# A nanobody against a jacalin-type lectin from ginger

Our target is a jacalin-type lectin domain-containing protein from Zingiber officinale, possibly just one domain of it: MDLLVNLIPSFSLISFSLSRSSSSVVSSVYIRRKWGVTPARNNLSSPLLGLFNPRSACTLKVGPWGGSGDTSFDIIGQPTSQITKILVKTGAVVDSLVISYVVDWEVQSYRAGGTGGVETHEFELGRGEYINKIFGSISDYNGETCISQLGFKTNLGKQHGPFGKGCGKEFSVPVVNGRIVGLFGQYTNYINAIGVSALLLSSLN

Our starting binder is a nanobody of 115 residues: QLQLVESGGGLVQAGGSMRLSCAASRNIISLDMGWHRQAPGKQRELVAKIEGSKTYYADSVKGRFTISRDNTKNTVYLQMNSLKVEDTAVYYCAALDKREGFFYWGQGTQVTVSS

Numbering runs sequentially along each chain and follows no antibody scheme. Everything I say about structures and binding is computed rather than measured.

Let's look at the site. In the starting model, the target's W105, a loop residue, is surrounded by binder residues D32, H36, L46, K49, L96 and F103. Binder F102, in CDR3, lies against target Q82, G128, Y130 and R179. The binder's framework has a W105 of its own, which rests on the target's strand residues V102 and V107. Each mutant is made from the best design so far, the incumbent, and compared with it.

## Around the target's W105

We begin with F to L at position 103, in CDR3. The phenylalanine rests on target V102 and W105, and its backbone hydrogen-bonds to target Q82. The mutant ranks lower, and the prediction cannot place it reliably on the target. Leucine is hydrophobic too, so hydrophobicity alone seems insufficient here; the ring's size or flat shape may matter.

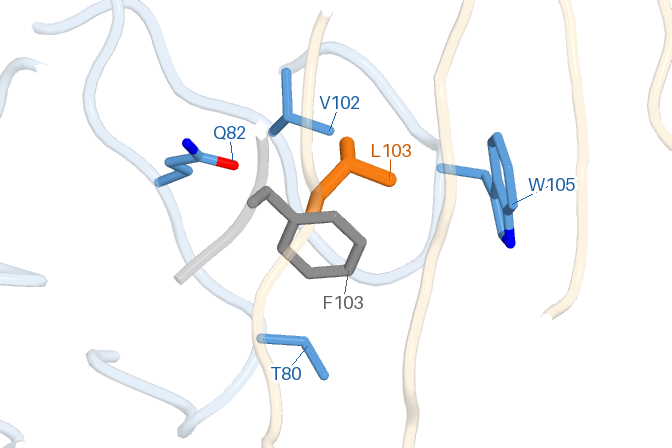
F to L at binder position 103, with the old side chain in gray, the new one in orange, and target T80, Q82, V102 and W105 in blue. Only one of the repeated predictions is pictured each time, with dashes for its possible hydrogen bonds; the description keeps to bonds found in a majority of the models.

Now take G to L at position 34, in CDR1, with K to V at position 49, in CDR2. The glycine just grazes target W105, while the lysine lies against it. Predicted binding is weaker, and no dependable complex emerges. Leucine may crowd the tryptophan, or valine may be too short to replace the lysine's long hydrocarbon stretch.

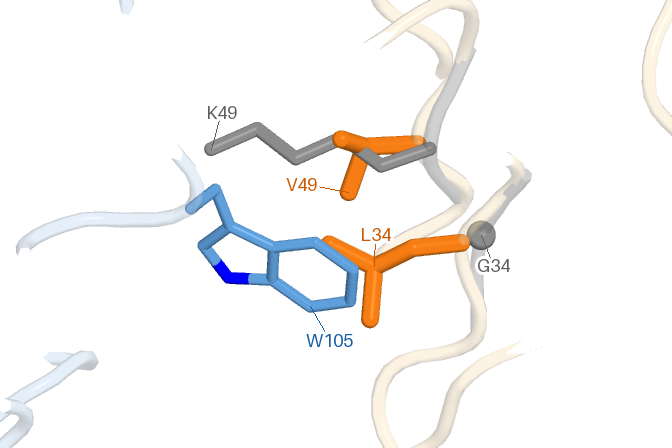
G to L at 34 and K to V at 49, overlaid on the incumbent's pose beside target W105.

The next mutant pairs G to V at position 34 with Y to G at position 56. The glycine skims target W105, and the CDR2 tyrosine has no consistent contact. This is a poorer predicted binder, with an uncertain position on the target. Crowding at 34 is again plausible, although a glycine at 56 could also loosen the binder's own structure.

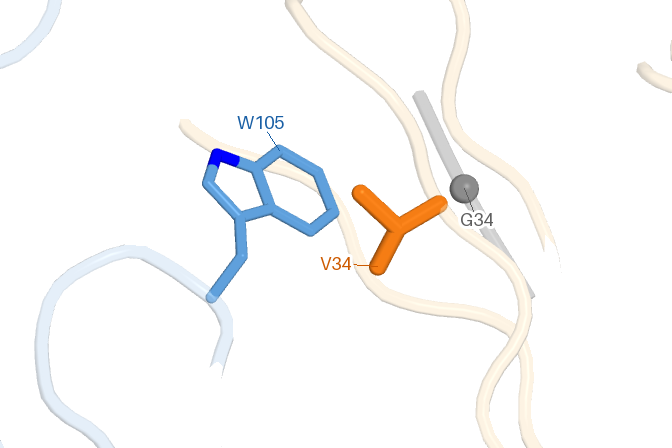
G to V at 34, superimposed on the incumbent's pose, with target W105.

## CDR3 and the patch around the target's R179

Within CDR3, we try R to Q at position 99 and F to N at position 102. The arginine has no regular partner on the target, whereas the phenylalanine covers target Q82, G128, Y130 and R179. The pair is predicted to impair binding and leaves no trustworthy pose. I suspect the missing ring, since a small amide cannot cover the same surface, but the two substitutions are not separated here.

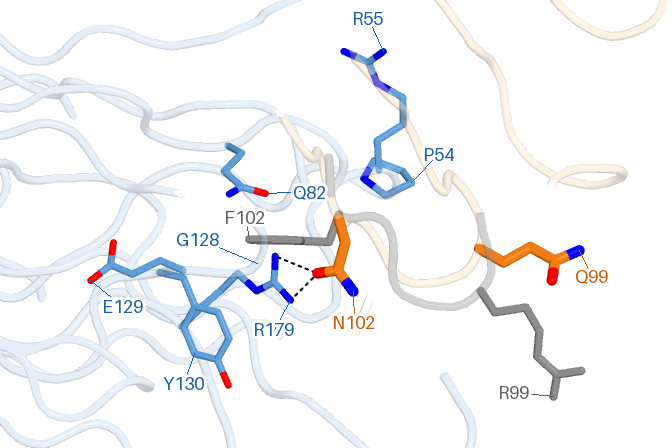
R to Q at 99 and F to N at 102, with target residues including Q82, G128, Y130 and R179.

What about E to D at both position 51, in CDR2, and position 100, in CDR3? These glutamates only brush target W105 and R179, respectively. The mutant ranks about level with the incumbent, which we keep. Neither aspartate holds a contact, and the backbone hydrogen bond from binder G101 to target R179 disappears. Shortening marginal side chains while keeping their charge may cost little, though the contacts don't explain why losing that bond is tolerated.

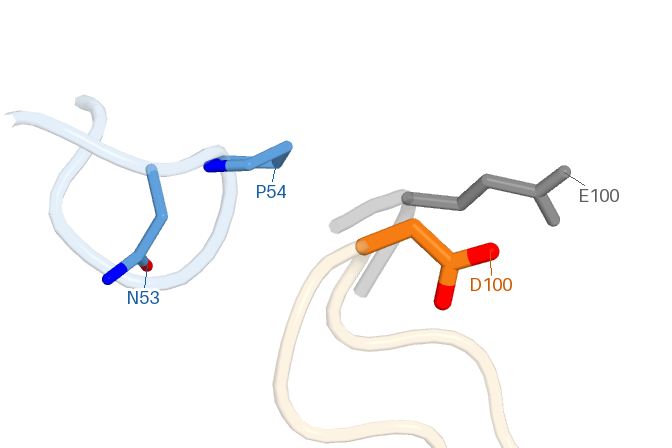
E to D at 100, shown with target N53 and P54.

Next come K to G at position 98 and F to H at position 103. The lysine makes no lasting contact; the phenylalanine sits on target V102 and W105. This mutant is predicted to bind more weakly, and its placement is unresolved. Histidine keeps a ring, but a smaller, more polar one that may suit this hydrophobic surface less well. The glycine could also make CDR3 floppier.

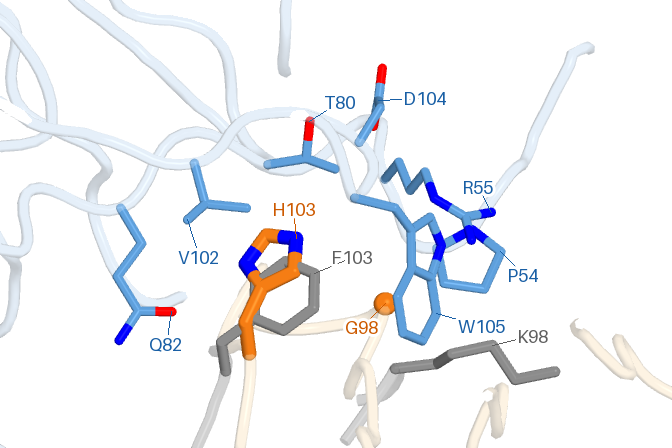
K to G at 98 and F to H at 103, with target residues including P54, Q82, V102 and W105.

We then combine K to L at position 54 with F to T at position 102. The CDR2 lysine has no stable target partner, while the phenylalanine lies on the patch containing target Y130 and R179. The combination ranks lower, with no pose firm enough to read. Threonine is probably too short to span that patch, although the leucine may contribute.

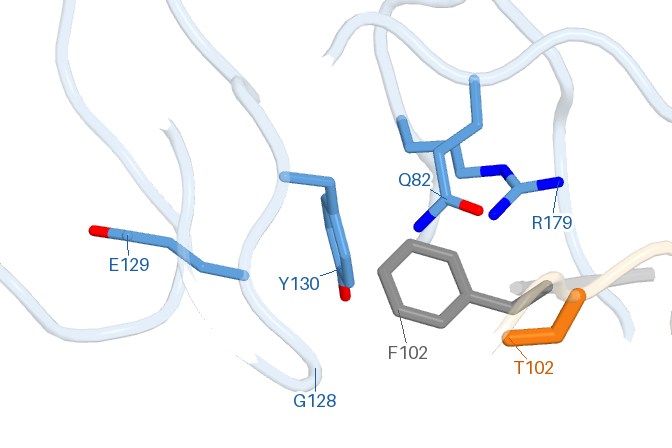
F to T at 102, among target Q82, G128, E129, Y130 and R179.

## Where CDR1 and CDR3 meet the target's W105

Here is G to L at position 34 by itself, replacing the glycine at the edge of target W105. Predicted binding is weaker, and the binder finds no convincing position. So this substitution is unfavorable even with binder K49 intact. A reasonable inference is that glycine, having no side chain, leaves room for the target's tryptophan.

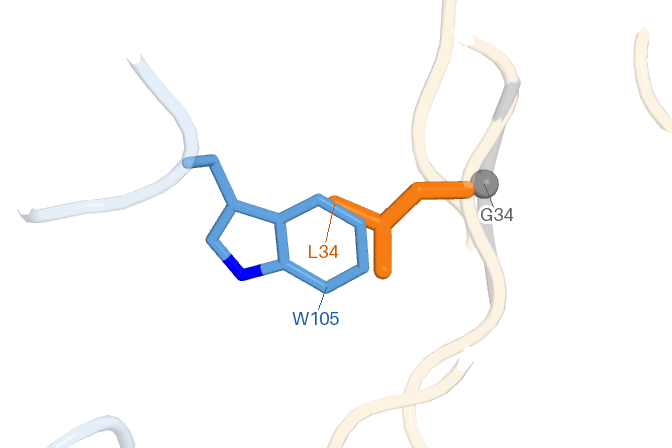
G to L at 34 alone, laid over the incumbent's pose next to target W105.

Consider L to A at position 96 with K to Y at position 98, both in CDR3. The leucine presses against target W105, and the lysine has no persistent contact. The result is a poorer predicted binder whose contacts cannot be assigned with confidence. Alanine may remove part of the wall around the tryptophan, or the bulky tyrosine may disturb the loop.

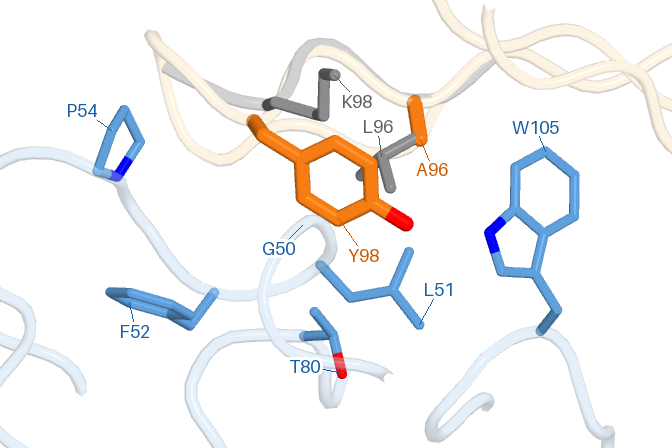
L to A at 96 and K to Y at 98, overlaid on the incumbent's pose, with target residues including F52, P54, T80 and W105.

We return to the ring on target V102 and W105, with F to Q at position 103. This substitution is predicted to impair binding, and no reliable arrangement appears. Glutamine has reasonable reach, but its flexible, polar side chain presumably cannot stand in for a broad aromatic face.

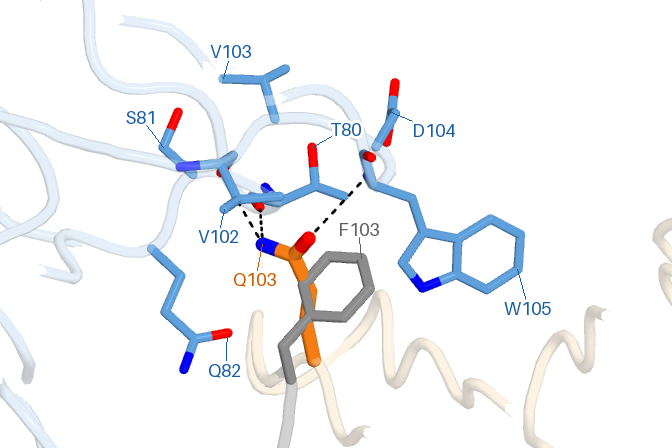
F to Q at 103, with target T80 through Q82 and V102 through W105.

Another mutant joins G to D at position 34 with F to G at position 103. The glycine lightly touches target W105; the phenylalanine contacts both that residue and target V102. It ranks lower, again without a settled pose. Either substitution could be responsible, since one puts a charge beside the tryptophan and the other removes a whole ring.

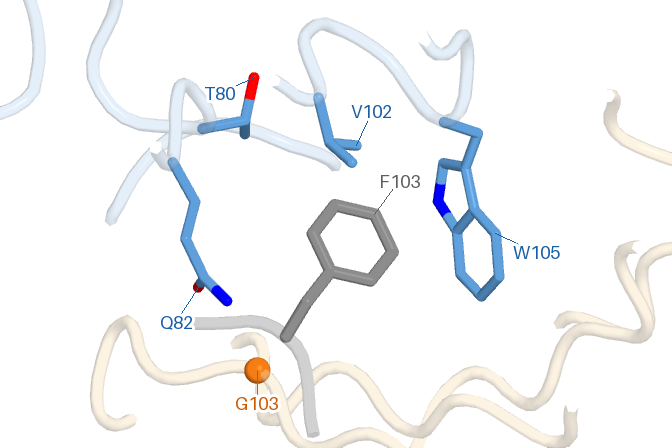
F to G at 103, superimposed on the incumbent's pose, with target T80, Q82, V102 and W105.

## CDR3 beside the target's Q82

Now we make F to S at position 102 alone, replacing the ring that meets target Q82, G128, Y130 and R179. The mutant is predicted to bind more weakly and cannot be placed with confidence. This time the effect belongs to position 102. Together with the asparagine and threonine mutants, it suggests that small polar side chains cover this patch poorly.

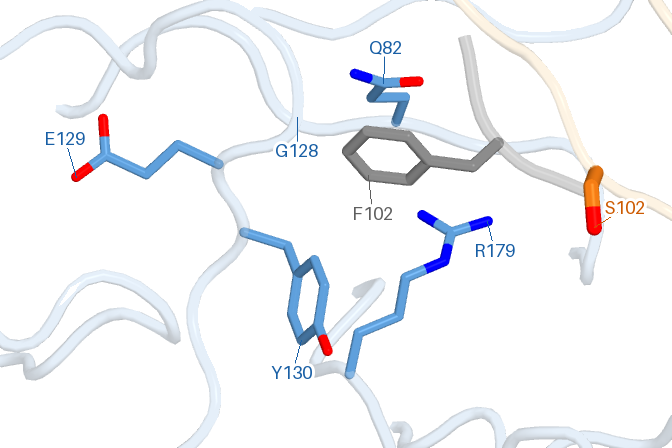
F to S at 102, beside target Q82, G128, E129, Y130 and R179.

One residue along, we make F to Y at position 103, where the ring contacts target V102 and W105 and the backbone bonds to target Q82. Predicted binding is stronger, and this mutant becomes the incumbent. Tyrosine keeps those interactions, adds packing against target T80 and Q82, and hydrogen-bonds to the backbone of target D104 and W105. Elsewhere, binder Q3 loses contact with target R127.

Why might tyrosine differ from the other replacements here? It alone preserves the six-membered ring, and its hydroxyl can reach polar backbone groups beside the hydrophobic surface.

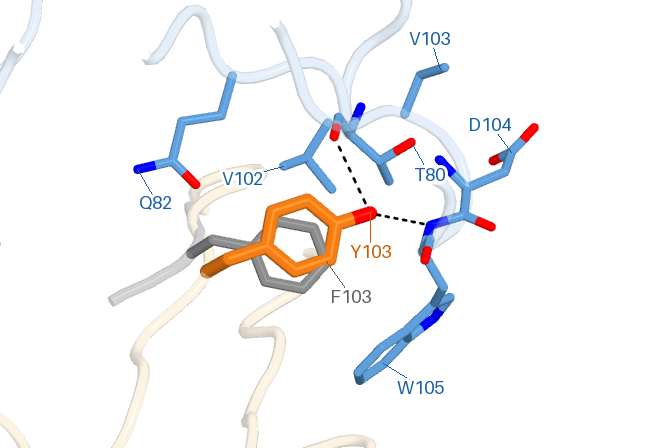
F to Y at 103, with target T80, Q82 and V102 through W105.

## From the target's R179 across to its W105

Carrying Y103 forward, we try M to F at position 33, in CDR1, and G to E at position 101, in CDR3. The methionine scarcely reaches target W105, and the glycine's backbone hydrogen-bonds to target R179. The mutant ranks higher, so both substitutions enter the incumbent. Yet binder F33 still only grazes the tryptophan, E101 makes the same backbone bond, and Y103 loses its bond to target D104. The contacts don't explain this gain, and neither substitution can take the credit alone.

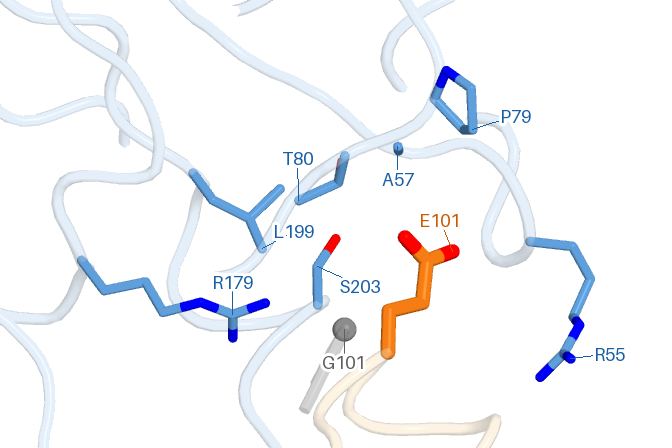
G to E at 101, with target residues including R55, P79, R179 and L199.

On that background comes Y to V at position 103. The tyrosine lies against target Q82, V102 and W105, with hydrogen bonds to Q82 and W105. Predicted binding is far weaker, and there is no credible pose to inspect. Valine has neither ring nor hydroxyl, so it probably gives up both the packing and the reach to the target's backbone.

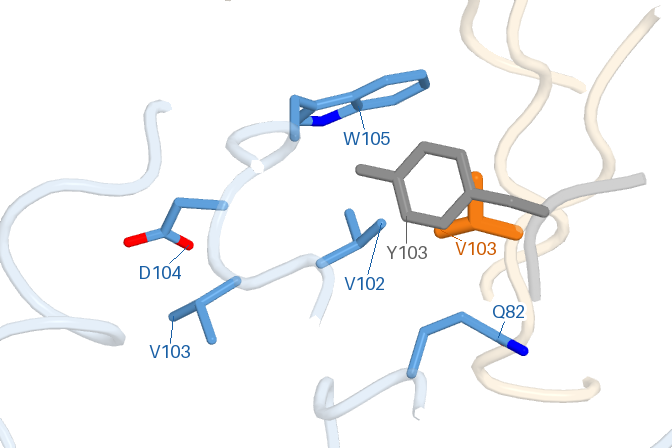
Y to V at 103, with target Q82 and V102 through W105.

From the same incumbent, we make L to Y at position 96 and E to L at position 101. The old leucine rests on target W105, and the glutamate bonds to target R179 through its own backbone. This mutant is predicted to bind far more tightly and takes over as incumbent.

Binder Y96 still lies against the tryptophan. L101 keeps the backbone bond and now nestles against target P54, P79 and L204, while binder Y103 regains its bond to target D104. Two prolines and a leucine make a nonpolar surface, which should suit leucine better than a charged glutamate. That is an attractive explanation, but the larger ring at 96 may help too, and neither substitution is tested alone.

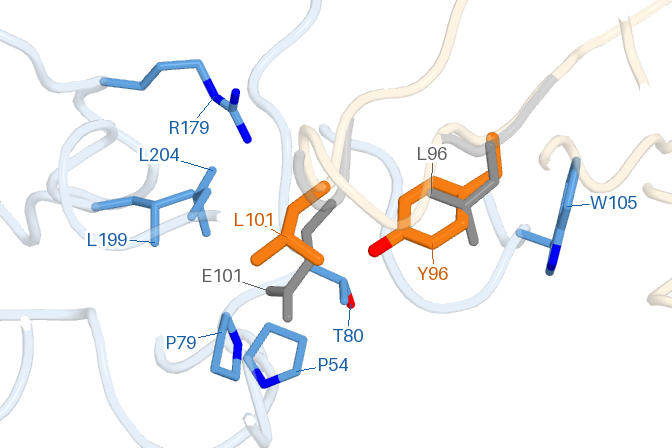
L to Y at 96 and E to L at 101, with target residues including P54, P79, W105, R179 and L204.

With those in place, we try F to L at position 33 and Y to D at position 103. The phenylalanine only brushes target W105; the tyrosine contacts target Q82, V102, D104 and W105. The mutant ranks far lower and has no dependable pose, so the incumbent stays. A short, charged aspartate on a largely hydrophobic surface is the likelier cause, though position 33 may play a part.

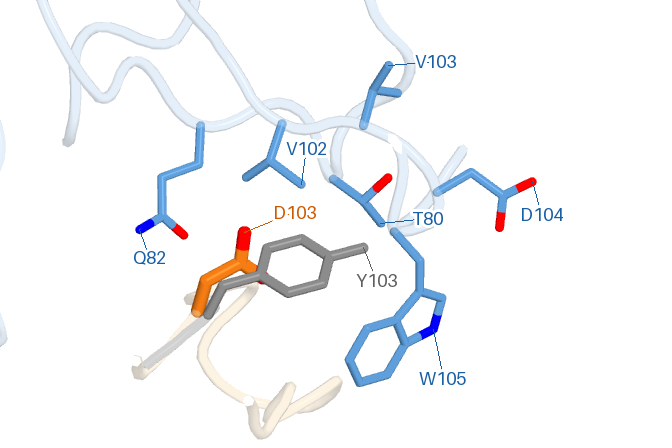
Y to D at 103, laid over the incumbent's pose, with target T80, Q82 and V102 through W105.

## The interface as a whole

The best design overall carries M to F at position 33, L to Y at 96, G to L at 101 by way of E, and F to Y at 103. It is a far better predicted binder than the start, and its interface is modelled with confidence.

Here is its sequence: QLQLVESGGGLVQAGGSMRLSCAASRNIISLDFGWHRQAPGKQRELVAKIEGSKTYYADSVKGRFTISRDNTKNTVYLQMNSLKVEDTAVYYCAAYDKRELFYYWGQGTQVTVSS

In this model, binder E51 hydrogen-bonds to target W105, the backbone of binder E100 bonds to target R179, and binder Q3 again touches target R127.

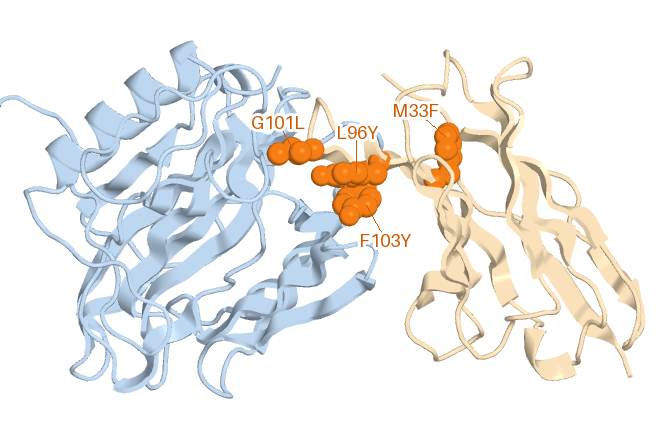
The whole final complex, with the target in pale blue, the binder in pale orange, and side chains that differ from the start as orange spheres.

So what does this target want? The predictions favor a binder that encloses the target's W105 without crowding it. In the model, binder D32, H36, L46, K49, Y96 and Y103 form that enclosure, while G34 appears to leave the necessary space. The framework adds support, with binder R44 and W105 against target V107.

In CDR3, the predictions favor tyrosine at 103, offering a ring for packing and a hydroxyl for the target's backbone, and phenylalanine at 102 for the patch around target Y130 and R179. They also favor, as a pair, tyrosine at 96 and a hydrophobic leucine at 101, with the backbone at 101 bonded to target R179. Binder F33 is retained, but its own contribution is unknown. For stronger predicted binding, avoid added bulk at 34, small polar residues at 102, and anything at 103 that gives up the large aromatic ring.